Side-chain replacements in a minibinder designed against thioredoxin

The target was a thioredoxin from Actinomycetota: MQAVTDAEFPTTVLGSDKPVLVDFWAEWCGPCRQVSPILEEIAAEYGDKITIVKMNVDENPQTPASYRVTSIPTLNVYQNGEIVQSIIGAKPKSLLLKELDAFVS

The starting design was a minibinder of 91 residues: RNFLKDREVEEEDVEDYKGKPRPTIIVRLPGIESLDDINEAIRQGMELAKDLPGYRLAEAAADENGEADFNDPDFDDEEDITAVNLYYVKQ

This is the structural model for those sequences.
């Protein structure tokens, strides 16, 4: 899964022609590690409809601050340069797919 | 349902990524019986943050007995999740 930096975010995420889900994570976050394999599965299954990337909030503090990401994991979906959904907390795959239904069905 | 009613609360100092201890309130909201309960419990946890001056919610997760493993092949998303854990850190 592609990692995105603060510098790359405007082009890679905001400039994308597909919806982009950004996984905000950190090394100290145990539940973030539970979500990462689920997101790899979703990316493999729905990569033609949604792009999934990750951003380390300790290494890239500017983007999380600008979108007021204060807890992790947080999954933000961006479409046409704007945030269109925010999913808070570590959740199992079936719930994540339910919340992403507008983008993957 | 009111998941806050049966909350289990612990207080401890948890080291941040720089190794500095931060006062932390750990709240477990039991009684999750469905996927929809997970979202409502997280929402109630976010509301609880307003009653904890000087703290912010730093981490939230669905949980099974303190050690959820969503990626275990035997894990059942709907039956094995029993709680939500919330970590509030001192600002």
């Amino acid at each position: 899964m592609q990692a995105v930096t603060d510098a790359e975010f405007p082009t890679t995420v905001l400039g994308s022609d597909k919806p982009v889900l950004v996984d905000f994570w950190a090394e100290w976050c145990g539940p973030c590690r539970q979500v990462s394999p689920i997101l790899e599965e979703i990316a493999a299954e729905y990569g033609d409809k949604i792009t999934i990337v990750k951003m380390n909030v300790d290494e890239n503090p500017q983007t999380p601050a600008s979108y007021r990401v204060t807890s992790i994991p947080t999954l933000n979906v961006y479409q046409n340069g704007e945030i269109v959904q925010s999913i808070i907390g570590a959740k199992p795959k079936s719930l994540l797919l339910k919340e992403l239904d507008a983008f993957v069905s | 349902r009111n998941f806050l009613k049966d909350r289990e609360v612990e207080e401890e100092d948890v080291e941040d990524y720089k190794g500095k201890p931060r006062p932390t309130i750990i709240v477990r909201l039991p009684g999750i019986e469905s996927l929809d309960d997970i979202n409502e419990a997280i929402r109630q946890g976010m509301e609880l943050a307003k009653d904890l001056p000087g703290y912010r919610l730093a981490e939230a997760a669905a949980d099974e007995n303190g050690e959820a493993d969503f990626n275990d092949p035997d894990f059942d998303d709907e039956e094995d999740i029993t709680a939500v854990n919330l970590y509030y850190v001192k600002q």

The site ran from the exposed W28 of the target, across its loops at T70–P73 and G89–P92, to the helix bearing S94, L95, K98 and E99. The binder's third strand made backbone hydrogen bonds with target I72 and A90. Its first helix lay against target I88 and L95, and a loop placed binder F70 among target Q34, I38, A90, K91 and P92.

All structures and binding outcomes described here were computed, not measured. Each mutant was made from the current lead, initially the starting design. Replacements, always in the binder, came in pairs, so their separate effects could only be inferred.

The first mutant was D36A/A68Q. In the helix, D36 had formed a salt bridge with target K98, while the backbone of loop residue A68 had bonded to target Q34. With these replacements, recognition of the target was predicted to deteriorate. Neither new residue held a steady contact, and binder F70 and N71 also lost their hydrogen bonds to target Q34, suggesting a disturbed loop.

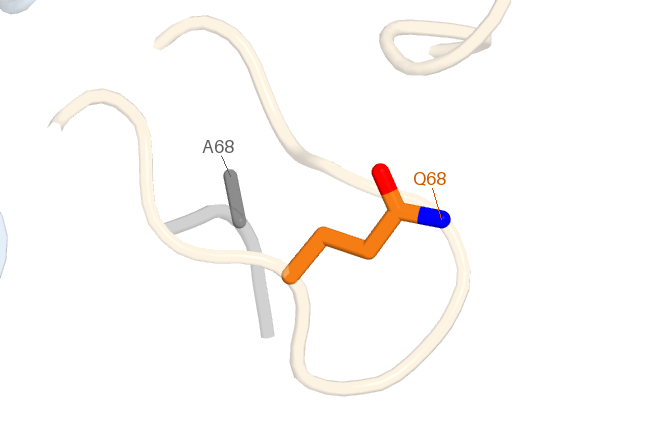
A68Q, with the old binder laid onto the new pose, the old side chain gray and the new orange; target residues, elsewhere blue, are too distant to appear. Here and below, any dashes link polar atoms that lie close in one sampled model; the text goes by what most predictions agree on, which may be fewer bonds.

I42L/D77T altered a helix residue that had rested on target I88 and a loop aspartate that had touched target P92 and hydrogen-bonded to S94. This variant behaved in the model as a severely compromised binder. L42 only grazed the target, and T77 kept the P92 contact without the bonds to S94. Both side chains may have fitted less well, despite the modest chemical changes.

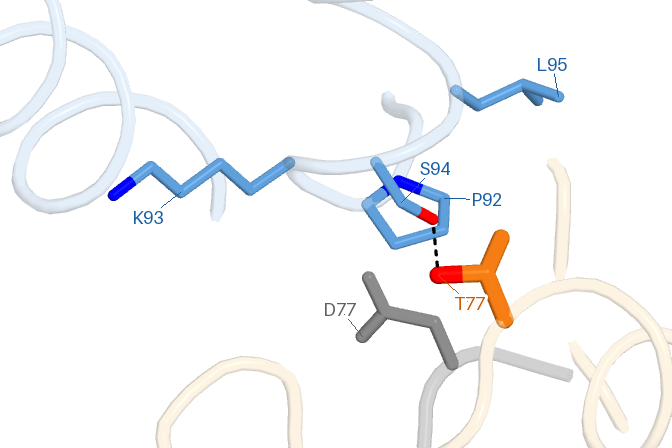
D77T beside target P92, K93, S94 and L95.

In Y17F/A58S, the original loop tyrosine had lain against target W28 and D58, and the strand alanine had paired its backbone with target I72. Predicted recognition was better, and this mutant became the current lead. S58 kept the backbone bond, whereas F17 had no lasting contact. The contacts did not explain the gain.

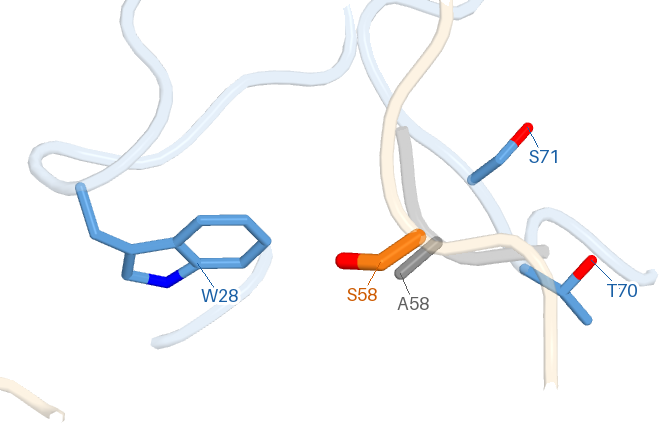
A58S with target W28, T70 and S71.

N39Y/D69Y replaced a helix asparagine that had hydrogen-bonded to target K91 and E99, and a loop aspartate that had just brushed target Q34. Recognition was predicted to deteriorate sharply. The binder could not be placed reliably on the target, perhaps because tyrosine was too large for the polar niche of N39.

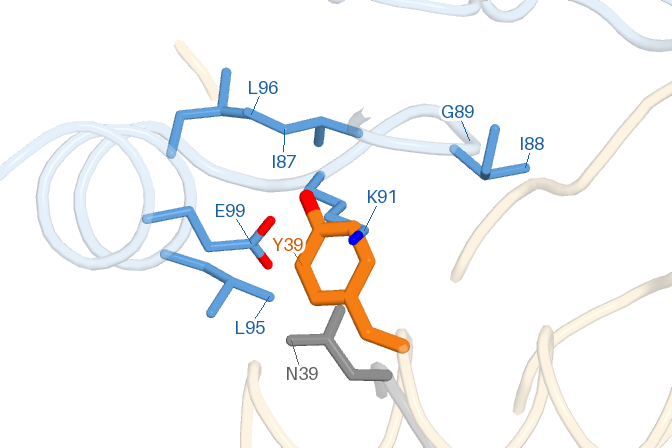
N39Y on the earlier design's pose, near target I88, K91, L95 and E99.

F70H/D77N changed the phenylalanine lodged between target Q34, I38 and A90–P92, together with the aspartate bonded to target S94. The variant was modelled as a much weaker binder. The pose shifted, H70 found no stable partner, and N77 scarcely reached target S94. The smaller, more polar histidine ring probably filled the hollow poorly.

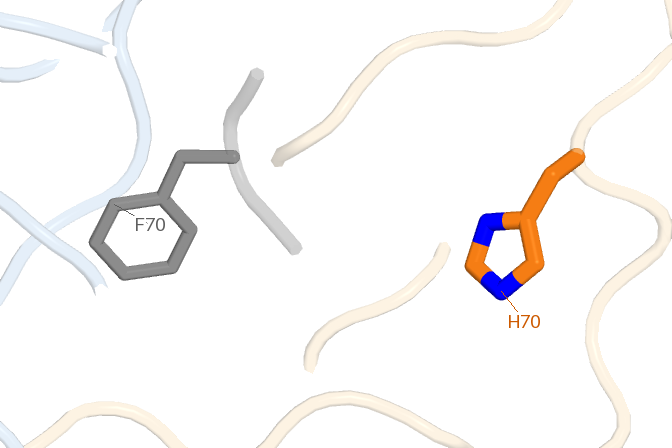
F70H, with the old binder laid onto the new pose and no target residue near enough to draw.

In L35K/D77L, the helix leucine had packed against target S94 and L95, beside the contacts of D77 with target P92 and S94. Predicted recognition was far poorer, and no dependable pose emerged. A charge at a nonpolar contact and a hydrocarbon at a hydrogen-bonding one may both have been mismatches.

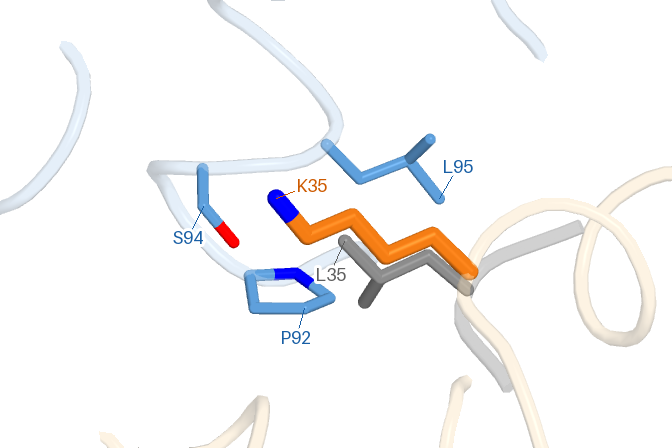
L35K beside target P92, S94 and L95.

N39A/S58Q exchanged the asparagine bonded to target K91 and E99 and the serine paired with target I72. Recognition was expected to fall steeply. The binder's position became uncertain, plausibly in part because alanine could not supply the side-chain hydrogen bonds of N39.

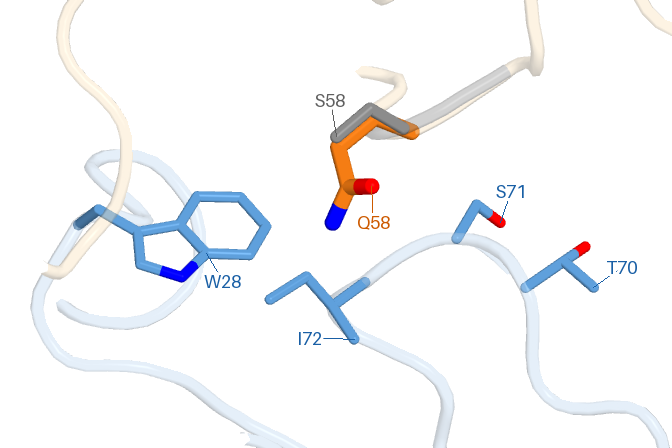
S58Q on the earlier design's pose, with target W28, T70, S71 and I72.

L35A/D77F again changed the two residues that had together covered target P92, S94 and L95. The variant behaved computationally as a badly compromised binder. A35 reached only target L95, and F77 made no persistent contact. Aromatic bulk was apparently no substitute for the hydrogen bonds of the aspartate.

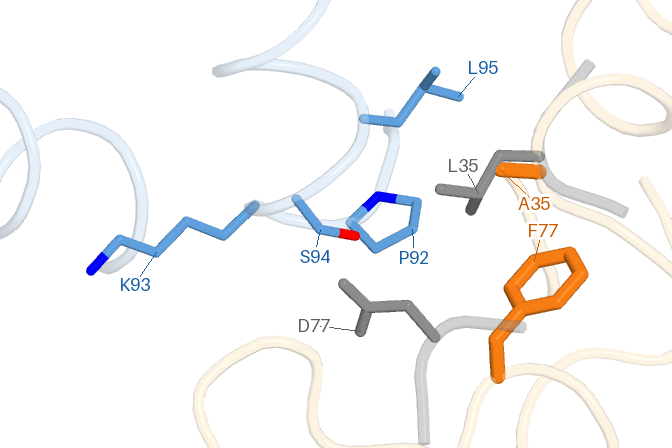
L35A and D77F around target P92, K93, S94 and L95.

In N39L/F70E, the old residues had both met target K91, the asparagine by hydrogen bonding and the ring by packing. Computed recognition was much poorer, with no convincing pose. Leucine lacked the polar amide, and burying a glutamate in place of the ring was probably costly.

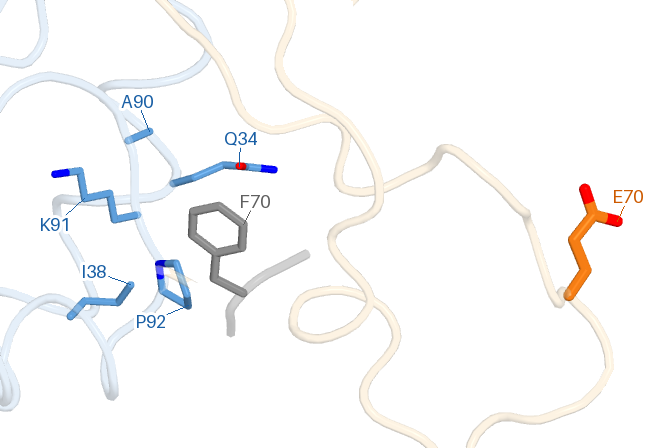
F70E on the earlier design's pose, among target Q34, I38, A90, K91 and P92.

N39E/D69N replaced the partner of target K91 and E99 and the aspartate at the fringe of target Q34. Recognition was predicted to deteriorate greatly, and the complex had no well-defined arrangement. Although glutamate could in principle pair with target K91, its extra length and repulsion from E99 may have outweighed that attraction.

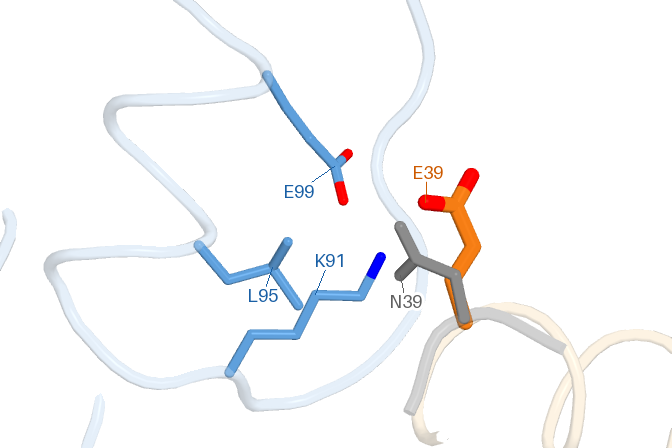
N39E on the earlier design's pose, with target K91, L95 and E99.

L35V/F70A shortened the leucine lying on target S94 and L95 and the phenylalanine reaching target I38 and P92. This variant was modelled as a far weaker binder. In a shifted pose, V35 only skimmed the target and A70 lay loosely near target G30 and R33. The larger side chains had probably helped to seat the binder.

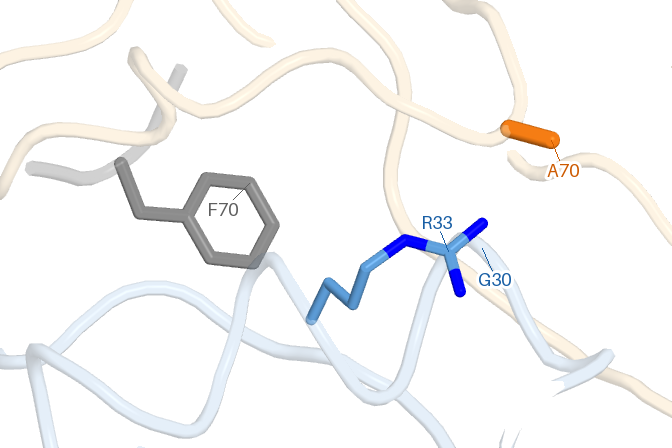
F70A near target G30 and R33, with the old binder laid onto the new pose.

In L35M/I81F, the leucine had contacted target S94 and L95, and the loop isoleucine target P92. Predicted recognition was far poorer, and no trustworthy pose was found. Since both replacements were nonpolar, shape seemed to matter here as well as hydrophobicity.

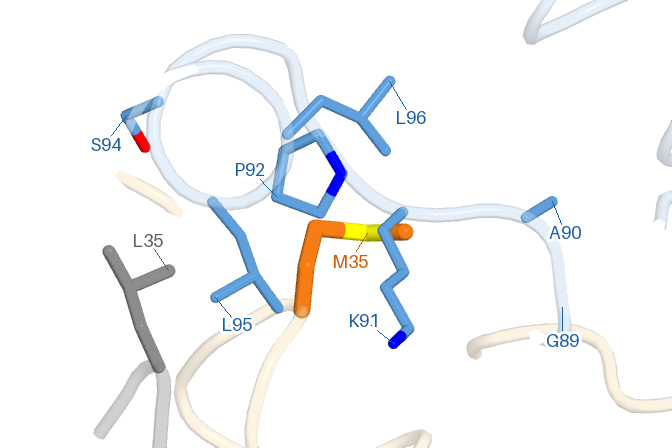
L35M on the earlier design's pose, near target K91, P92, S94 and L95.

S58Q/A68Q put glutamine at two positions whose backbones had bonded to target I72 and Q34, respectively. Recognition was expected to deteriorate. Q58 kept its bond and added packing against target W28, but Q68 lost contact and binder N71 lost its bond to target Q34. The same loop losses in D36A/A68Q suggested that glutamine suited position 68 poorly.

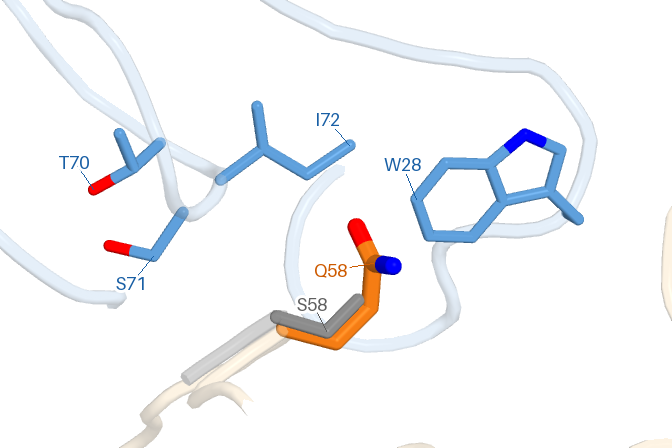
S58Q with target W28, T70, S71 and I72.

F17E/N71D changed a phenylalanine without steady contacts and a loop asparagine that had touched target P37 and bonded to the backbone of Q34. The variant behaved in the model as an improved binder and became the current lead. E17 packed against target W28, though near the like charge of target D58, while D71 hardly touched the target. Binder L35 gained contacts with target K91 and E99, and D36 lost its salt bridge. The new packing may have outweighed the losses, but no single cause was evident.

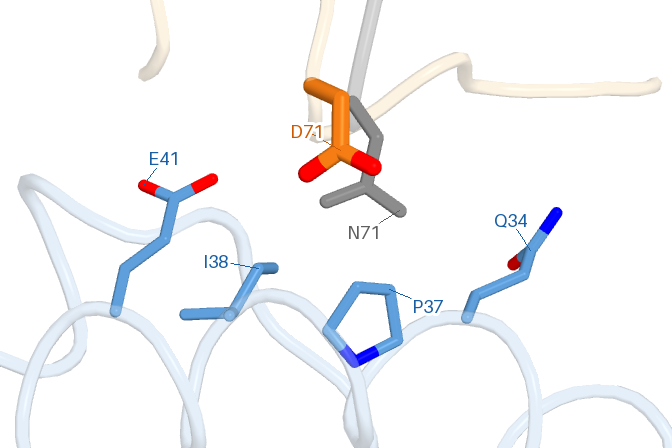
N71D with target Q34, P37, I38 and E41.

In S58D/F70Y, the serine had paired with target I72 and the phenylalanine had occupied the hollow beside target A90. Predicted recognition was much poorer, and the binder had no reliable placement. A charge at the strand junction or a hydroxyl in the hollow may have been difficult to bury.

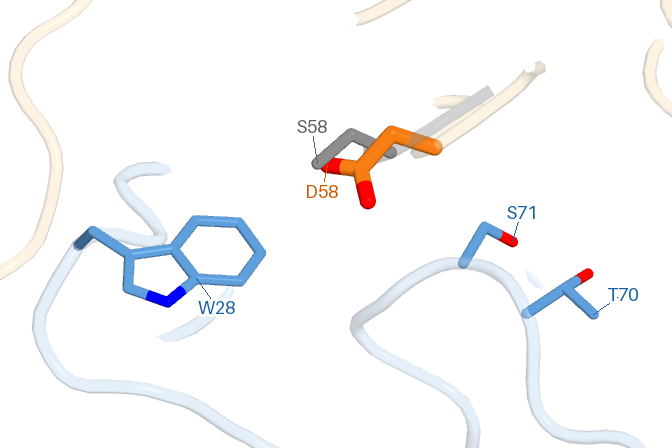
S58D on the earlier design's pose, beside target W28, T70 and S71.

D36E/E59A altered an aspartate that by now had no regular partner and a strand glutamate that had lain against target W28 and C29. Recognition was predicted to decline sharply. E36 stayed unengaged, A59 made only glancing contacts, and binder A60 lost a backbone bond to target I72. The long E59 side chain may have helped to hold the strand in place.

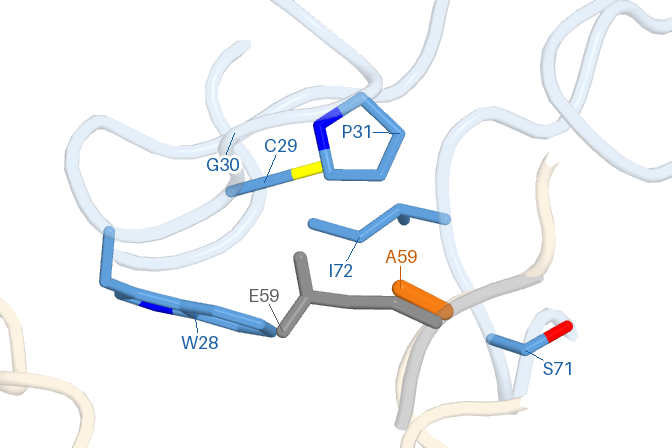
E59A with target W28, C29, P31, S71 and I72.

E59D/A60M shortened that same glutamate and enlarged the alanine whose backbone had bonded to target I72 and A90. The variant was computed to be a severely compromised binder, without a settled pose. Lost reach at position 59 or crowding at 60 could have disrupted the strand pairing.

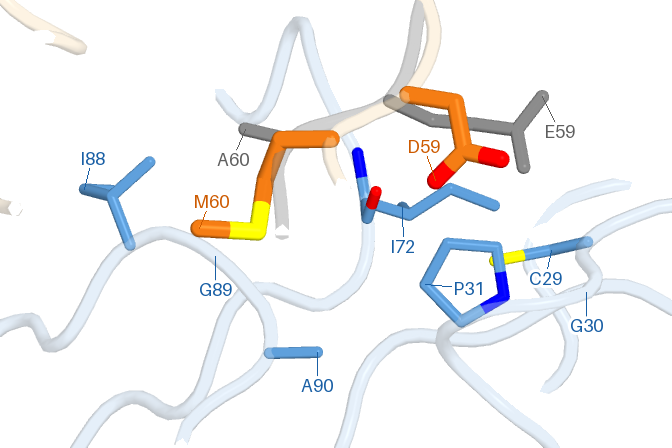
E59D and A60M on the earlier design's pose, near target C29, P31, I72 and A90.

In R22Y/L57S, the arginine on the second strand had made no steady contact, and the leucine on the third had packed against target S71. Predicted recognition was better, and this mutant became the current lead. Y22 and R56 now lay against target W28, while E17 moved to target R33. S57 still touched target S71 and took over from S58 the backbone pairing with target I72. Aromatic packing and a realigned strand may both have contributed.

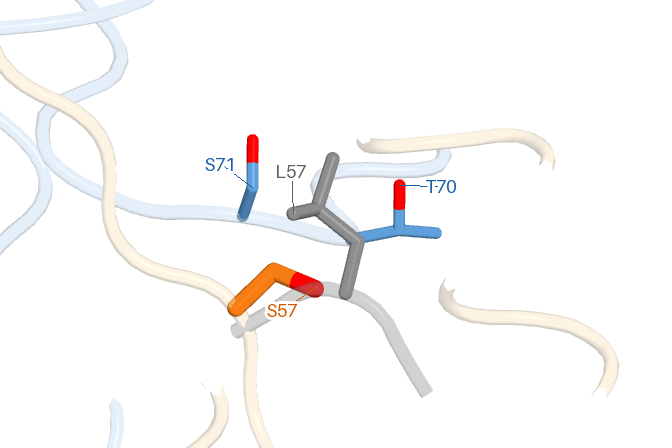
L57S beside target T70 and S71.

The best design overall, predicted to bind far better than the start and with a confidently modelled interface, thus carried Y17E/R22Y/L57S/A58S/N71D: RNFLKDREVEEEDVEDEKGKPYPTIIVRLPGIESLDDINEAIRQGMELAKDLPGYRSSEAAADENGEADFDDPDFDDEEDITAVNLYYVKQ

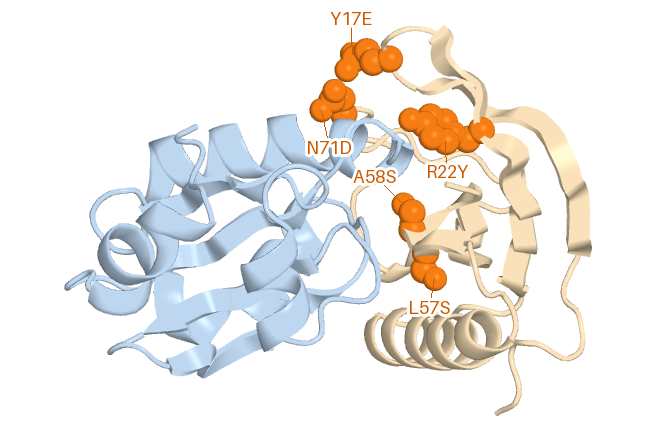
The final complex, with the target pale blue, the binder pale orange and side chains that differ from the start as orange spheres.

The predictions favored a binder strand paired with the backbone of target I72 and A90, with small residues at 57, 58 and 60 and glutamate at 59. Beside it, they favored covering target W28, achieved here by an aromatic residue at 22 together with binder R56, V89 and Q91. Elsewhere they favored phenylalanine at 70 for the hollow between target I38 and P92, leucine at 35 against target L95, isoleucine at 42 against target I88, and asparagine at 39 to hydrogen-bond with target K91. Alanine at 68 and aspartate at 77 also seemed worth keeping, although in the final model it was binder D76 and E78 that engaged target S94 and K98.

The changes to avoid, as far as paired replacements could show, were added bulk at 58, 60 or 68, a shorter side chain at 59, and a smaller or more polar one at 70. Even conservative replacements at 35, 39 and 77 appeared only in mutants predicted to bind much more weakly.